Side-chain substitutions in an antibody Fv directed at ribosomal protein L9

The target, from Pseudomonas 50S ribosomal protein L9, has the sequence: DSRAAQLAELEVTITATAGDEGKLFGSIGTHDIADALTASGVEVQKSEVRLPNGTIRNVGEFDVAVHLHAEVEATVRVVVVAA

The starting Fv has the sequence: VH: QVQLVQSGAEVKKPGASVKVSCKASGYTSTSPTMNWVRQAPGQGLEWMGLIIINEGIANYAQKLQGRVTMTTDTSTSTAYMELRSLRSDDTAVYYCARPGKRPSVDYWGQGTLVTVSS VL: DIQMTQSPSSLSASVGDRVTITCKASQNIYKALGWYQQKPGKAPKRLIYSASYLSSGVPSRFSGSGSGTEFTLTISNLQPEDFATYYCQQRWDTNRTFGQGTKLEIK

A model of the two together, with the target as the first chain:
């Protein structure tokens, strides 16, 4: 719940390998996002993370949902950039 | 504080192209993205797309796919939006907008009026 | 596309009033919603991000709530400078979309 406030003020950037048009060679999943958030100082488990389309397959800017508690949801800004 | 300063108003004929610039200045950390939003006279806001500034890779609104190109020149801290094959319903004020490093902060350019008339 | 529908399209209220503007999404967008204020001739200004958090410098008389498909912006103790058009925007889908706007007129 204090995590919700921390996440609201947070932007994480994830670097991934992408082609010329920004399509990732792989994908960014919930565990990658949970790891990035935990590394930034907010402990988040992959099971708490929700993604618009399951996984991220392009560079871009994404609002990602984090389900902290049955009645508490947060949104965190994730930016995926090319290596 | 970040300031976004856009190029001046333009008048175009149908079928032409327009390229609007947006120059960023100021001392602050910002998000790596730049968004473009337009607004036809008397109408609401329409998101056009975003560009990852350092990579020059853009995500375009589905409606505009194929007609819009977004680019950057990092040496001048300037983003560009080019809209091609202009139609009268492309008449609008075009805005650039850039999130701050913290999500609580948002920066907008002053807007650029593009008028498309025969 | 995720469609955002605002209601009402316009309303009139007096200084000091409490007003509520609603925004309905065509699908679950969790809390990926922002509220914007735009005055005539000016660029939009974001008031609320992530459904309920005030942007920097926004007076506390503004508040947002909601999750999923239904969201509200509430302005308490309405002031003359709050005359403006208000827009919601979803950011859940990469193809961002705005609501059609709500014009607030002060009587």
């Amino acid at each position: 719940d204090s995590r919700a406030a921390q996440l609201a003020e947070l932007e994480v950037t994830i670097t991934a390998t992408a082609g010329d048009e920004g399509k990732l060679f792989g994908s960014i999943g919930t565990h990658d996002i949970a790891d990035a958030l935990t590394a930034s100082g907010v402990e988040v488990q992959k099971s708490e993370v929700r993604l618009p389309n399951g996984t991220i397959r392009n560079v871009g800017e994404f609002d990602v949902a984090v389900h902290l508690h049955a009645e508490v949801e947060a949104t965190v800004r994730v930016v995926v950039v090319a290596a | 504080q970040v300031q976004l300063v856009q190029s001046g108003a333009e008048v175009k004929k149908p079928g032409a192209s327009v390229k609007v610039s947006c120059k960023a200045s100021g001392y602050t950390s910002t998000s790596p993205t730049m968004n473009w939003v337009r607004q036809a006279p008397g109408q609401g806001l329409e998101w056009m797309g975003l560009i990852i500034i350092n990579e020059g890779i853009a995500n375009y609104a589905q409606k505009l796919q194929g007609r819009v190109t977004m680019t950057t020149d990092t040496s001048t801290s300037t983003a560009y939006m080019e809209l091609r094959s202009l139609r009268s319903d492309d008449t609008a004020v075009y805005y650039c907008a850039r999130p701050g490093k913290r999500p609580s902060v948002d920066y907008w350019g002053q807007g650029t009026l593009v008028t498309v008339s025969s | 596309d995720i469609q955002m529908t605002q209601s009402p399209s316009s309303l009139s209220a007096s200084v000091g009033d409490r007003v509520t503007i609603t925004c309905k999404a065509s699908q679950n967008i969790y809390k990926a919603l922002g509220w914007y204020q735009q005055k005539p001739g000016k660029a939009p200004k974001r008031l609320i991000y992530s459904a309920s958090y005030l942007s920097s410098g926004v007076p506390s008389r503004f508040s947002g709530s909601g999750s999923g498909t239904e969201f509200t912006l509430t302005i308490s103790n309405l002031q003359p400078e709050d005359f403006a058009t208000y827009y919601c925007q979803q950011r859940w889908d990469t193809n961002r979309t705005f609501g059609q706007g709500t014009k607030l007129e002060i009587k």

The site centres on the target strands bearing Glu61, Asp63, Arg77, Val79 and Val81, flanked by Glu9 at a helix end and Pro52 in a loop. Antibody residues, numbered sequentially along each chain, carry the prefix VH or VL; unprefixed residues belong to the target. All structures and binding effects are computed predictions, not experimental observations. Each design is compared with the template, the best sequence so far, which only a higher-ranking design replaces.

The first design combines VH S104G with VL T94L. VH Ser104, in CDR-H3, hydrogen-bonds to Glu9, and VL Thr94, in CDR-L3, rests against Phe62. Predicted binding is much weaker. No reliable pose emerges, so the loss of two hydroxyl groups is only a possible explanation.

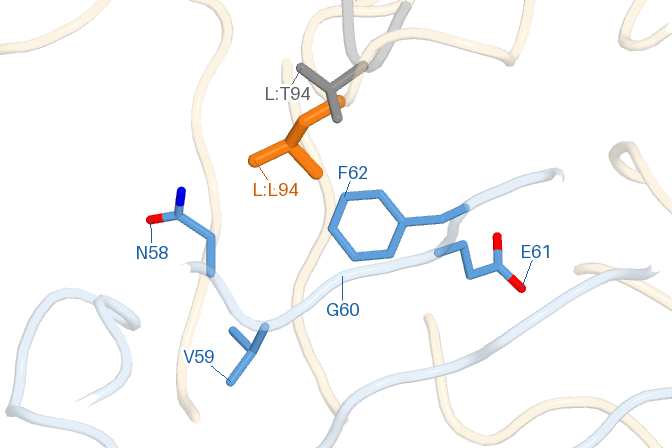
VL T94L near target Glu61 and Phe62, with the old side chain gray, the new one orange and target residues blue. Here and below, any dashes link polar atoms that lie close in one sampled model; the text follows the consensus of the predictions, so the two can differ.

VL Y30R replaces a CDR-L1 tyrosine lying against Arg50, Ala65 and Glu73. The substitution is predicted to impair binding. The arginine forms a salt bridge with Glu73 but sits near Arg50, and VL Ser67 loses its hydrogen bond to Glu73. A neutral ring probably suits this patch of mixed charge better.

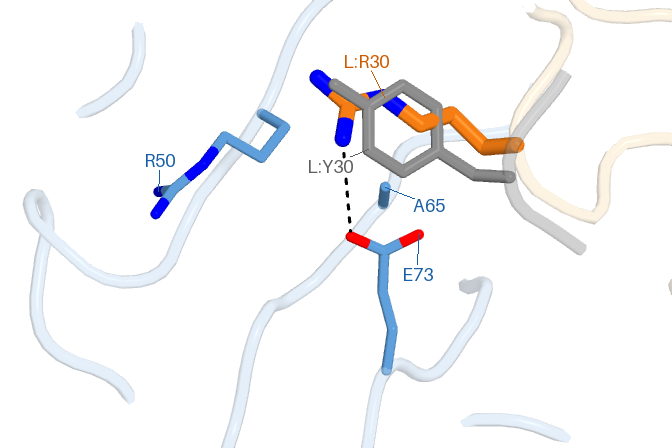
VL Y30R with target Arg50, Ala65 and Glu73.

In CDR-H2, VH E55V exchanges a glutamate that contacts Ala82. This design ranks higher and becomes the template. Valine reaches both Val81 and Ala82, and matching these nonpolar residues apparently outweighs lost VL contacts with Arg50 and Glu73.

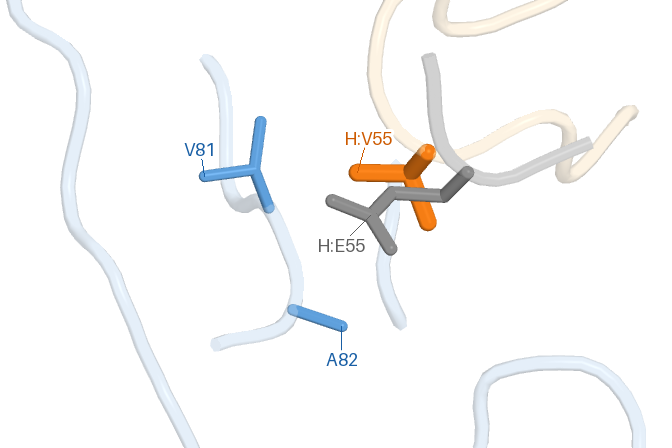
VH E55V with target Val81 and Ala82.

Next, VH P99L accompanies VL R96T. VH Pro99 only grazes Glu61 and Arg77, whereas VL Arg96 makes a salt bridge and a backbone hydrogen bond with Glu61. Together they are predicted to boost binding, and both are carried forward. The leucine fits against Glu61 and Arg77, while the threonine makes no lasting target contact. VH Asn35 now hydrogen-bonds to Glu61, VH Pro32 meets Val81 and VH Leu50 meets Gly60, although other CDR-H2 contacts lapse. This repacking may compensate for the lost salt bridge.

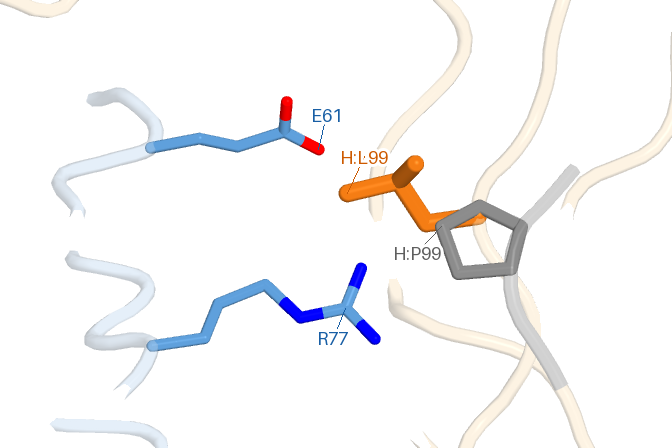
VH P99L with target Glu61 and Arg77.

VL K31E and VL D93R reverse two peripheral charges: VL Lys31 brushes Glu73 and Thr75, and VL Asp93 brushes Glu61 and Phe62. The pair ranks far lower. The new glutamate lies near Glu73, and the arginine only skims Asn53 and Glu61, suggesting repulsion with no offsetting gain.

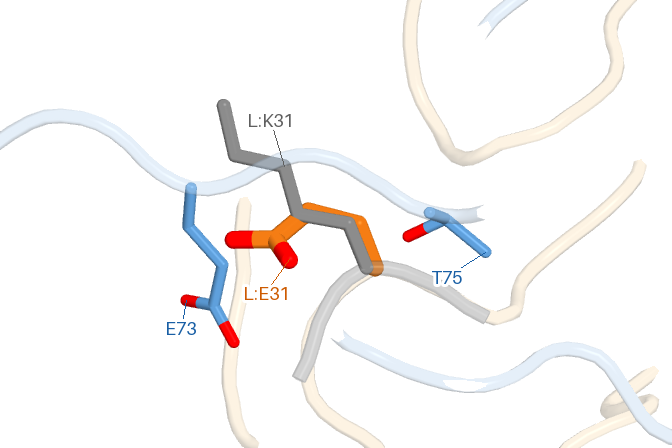
VL K31E with target Glu73 and Thr75.

VH P103R is paired with VL W92F. The proline contacts Glu9, and the tryptophan spreads across Arg50, Leu51, Pro52, Val64 and Ala65. Predicted binding is stronger, and this design becomes the template. VH Arg103 adds a salt bridge to Glu9, while VL Phe92 retains only Pro52. VH Lys101 also gains contact with Glu11, and VH Arg102 with Ala8. Better charge pairing and a better-seated CDR-H3 are plausible causes, though the substitutions cannot be credited separately.

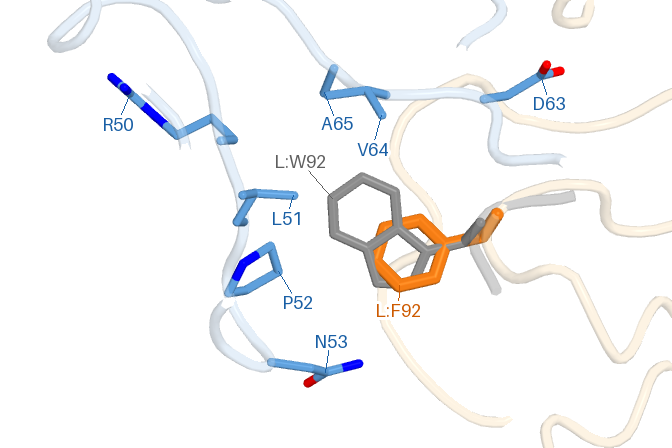
VL W92F with target Arg50, Leu51, Pro52 and Ala65.

The following design carries VH R102G and VL F92W. VH Arg102 forms a salt bridge with Asp63, hydrogen-bonds to Thr75 and to the backbone at Ala8, Leu10 and Thr75, and lies along Glu9, Val76 and Arg77; VL Phe92 touches Pro52. These substitutions are predicted to diminish binding. Glycine keeps only a faint contact with Glu9. The tryptophan regains much of its former footprint, which apparently does not make up for the emptied space.

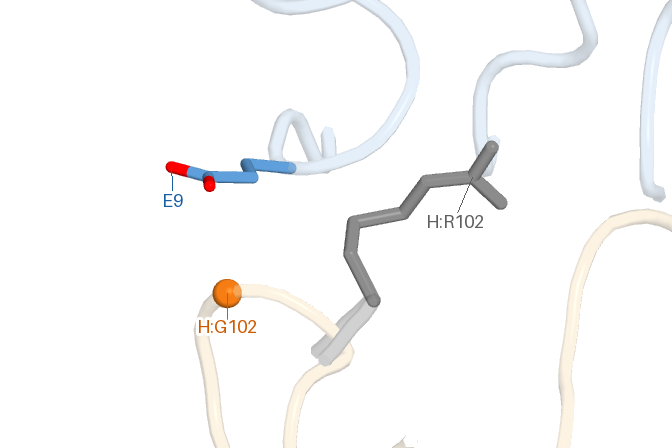
VH R102G near target Glu9, with the old binder laid onto the new pose.

VH K101G removes a side chain that leans on Glu11. Predicted binding is essentially unchanged, and the template stays. Glycine scarcely reaches Glu11 or Arg77, while small contacts shift elsewhere, so the lysine seems dispensable.

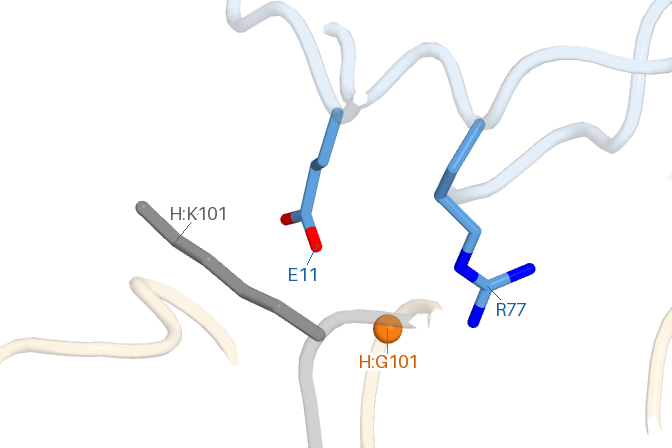
VH K101G with target Glu11 and Arg77.

VH A58K and VH K101H replace, respectively, a CDR-H2 alanine at the fringe of Glu21 and Gly22 and the same lysine beside Glu11. Here predicted binding is sharply reduced. VH Lys58 makes a backbone hydrogen bond with Gly22 and the histidine lies against Arg77, but VH Pro32 loses Val79 and VH Arg102 loses Leu10. Disturbed neighbouring packing may contribute, although the contacts hardly explain so large a drop.

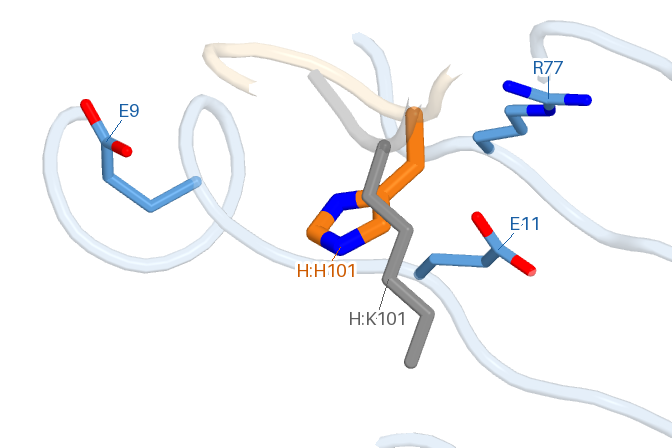
VH K101H with target Glu9, Glu11 and Arg77.

Another design joins VH I52L to VL F92W. The isoleucine contacts Val59 and Val81, and the phenylalanine Pro52. It ranks lower. Both new residues touch more of the target, the leucine adding Ala82, yet VH Ile57 loses Ala82, VL Tyr30 loses Pro52 and VL Thr94 loses a backbone hydrogen bond with Glu61. The added contacts seem to come at their neighbours' expense.

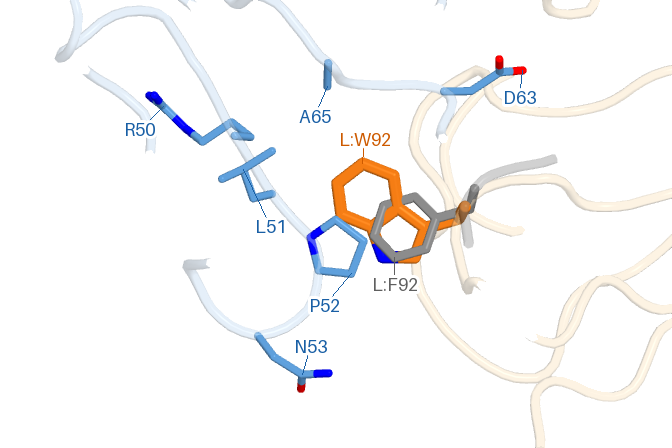
VL F92W with target Arg50, Leu51, Pro52 and Ala65.

VH A58P with VH K101G revisits the alanine near Glu21 and Gly22 and the lysine against Glu11. The design ranks about level with the template and is not retained. Proline contacts Glu21 and makes a backbone hydrogen bond with Gly22, and VH Gln65 bonds to Glu21. Since VH K101G alone is neutral, these outlying contacts appear to add little.

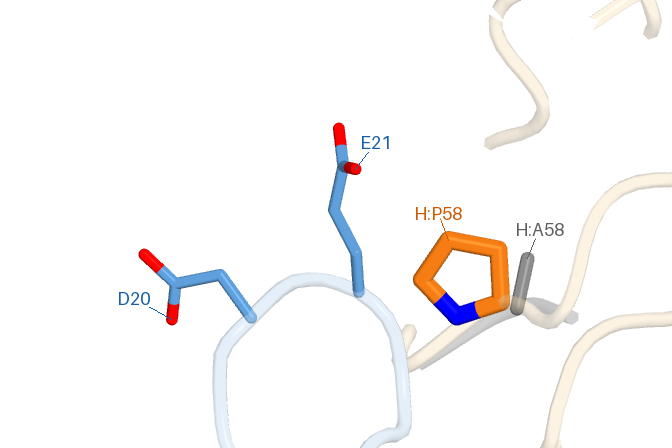
VH A58P with target Asp20 and Glu21.

VH R102Y alters the arginine bridging Ala8, Asp63 and Thr75, while VL R91K alters one that contacts Asp63, backbone to backbone, close to Arg77. Predicted binding is weaker. The lysine preserves these interactions, but the tyrosine makes only glancing contact with Glu9, making the lost VH Arg102 network the likelier cause.

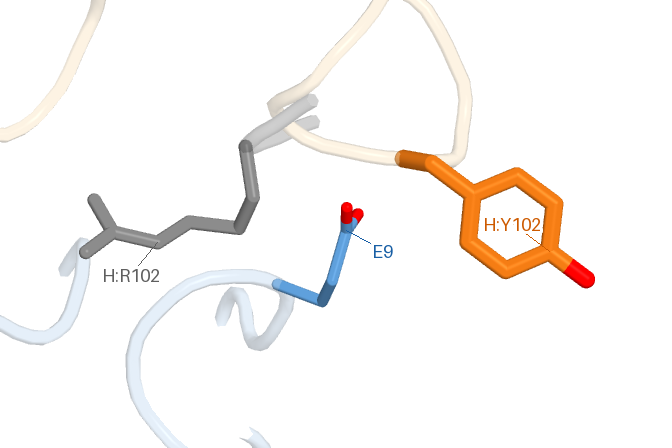
VH R102Y near target Glu9, with the old binder laid onto the new pose.

In VH R102V with VL K31G, the same bridging VH arginine is replaced along with the lysine bordering Glu73 and Thr75. Predicted binding changes little, so the template stands. Valine nestles against Glu9, Leu10, Glu11 and Arg77, and glycine stays marginal to Thr75. VH Leu99 gains contact with Glu61 and Arg77, and VL Ser50 with Thr75. In this combination, close packing can apparently stand in for the arginine's polar bonds.

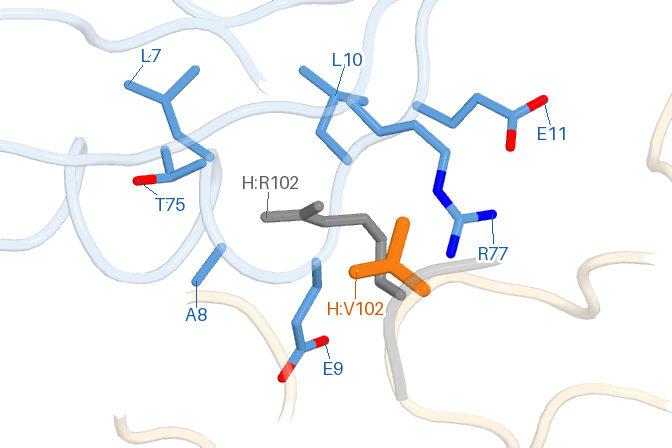
VH R102V with target Glu9, Leu10, Glu11 and Arg77.

VL A32M and VL T94Q enlarge two small residues. The alanine abuts Asp63; the threonine touches Gly60 and Phe62 and hydrogen-bonds to the Glu61 backbone. The pair is predicted to impair binding severely. Methionine extends to Val64 and Ala65, but glutamine keeps only Phe62, and VL Arg91 trades its backbone bond with Asp63 for a salt bridge. Extra bulk probably disrupts the close fit along this strand, which could also apply to VL T94L.

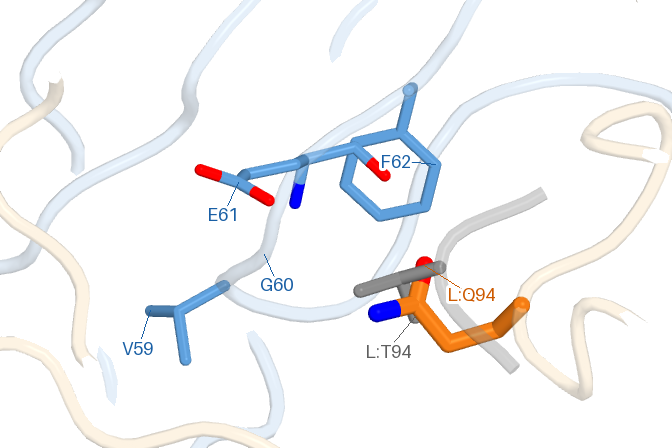
VL T94Q with target Gly60, Glu61 and Phe62.

VH R102L and VL A32T replace the bridging arginine and the alanine, both in contact with Asp63. Predicted binding is reduced. Threonine still touches Asp63, and leucine lies against Thr75, Val76 and Arg77, but VL Tyr49 loses its bond to Glu9. Unlike valine, leucine misses Glu9 and Leu10, which may matter, though the threonine could share responsibility.

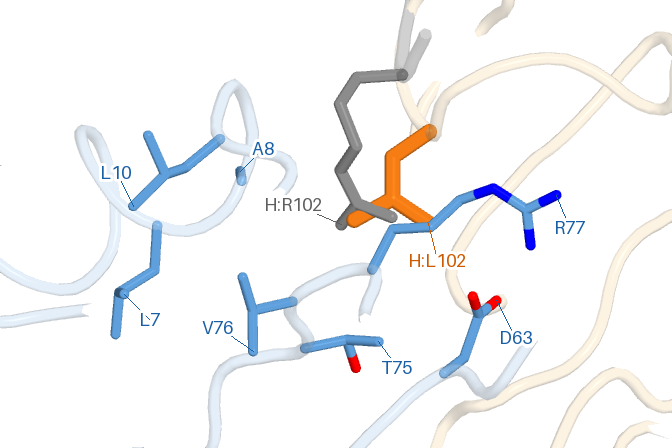
VH R102L with target Thr75, Val76 and Arg77.

The best design carries VH E55V, P99L and P103R with VL W92F and R96T, and its predicted binding is much stronger than at the start: VH: QVQLVQSGAEVKKPGASVKVSCKASGYTSTSPTMNWVRQAPGQGLEWMGLIIINVGIANYAQKLQGRVTMTTDTSTSTAYMELRSLRSDDTAVYYCARLGKRRSVDYWGQGTLVTVSS VL: DIQMTQSPSSLSASVGDRVTITCKASQNIYKALGWYQQKPGKAPKRLIYSASYLSSGVPSRFSGSGSGTEFTLTISNLQPEDFATYYCQQRFDTNTTFGQGTKLEIK

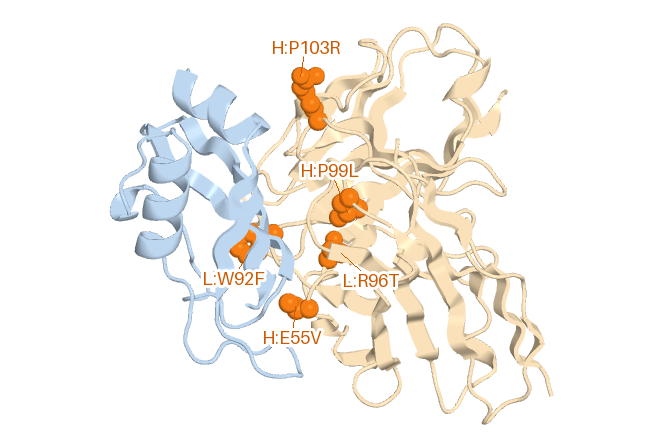
The final complex, with the target pale blue, the binder pale orange and side chains differing from the start as orange spheres.

Overall, the predictions favor nonpolar side chains at VH 32, 52 and 55 against Val79, Val81 and Ala82, and neutral hydrogen bonds to Glu61 from VH Ser31, Thr33 and Asn35, with leucine at VH 99 nearby. They favor arginine at VH 103 for Glu9, and a VH 102 side chain that reaches both Leu10 and Arg77, as arginine and valine do. Along Gly60 to Asp63, the preferred arrangement keeps VL Ala32 and Thr94 small and preserves the backbone bonds of VL Arg91 and Thr94, with VL Tyr30 and Phe92 covering Pro52. VH Lys101 appears optional. The predictions argue against arginine at VL 30 beside Arg50 and, less certainly because these changes come in pairs, against an acid facing Glu73, longer side chains at VL 94 and tryptophan at VL 92.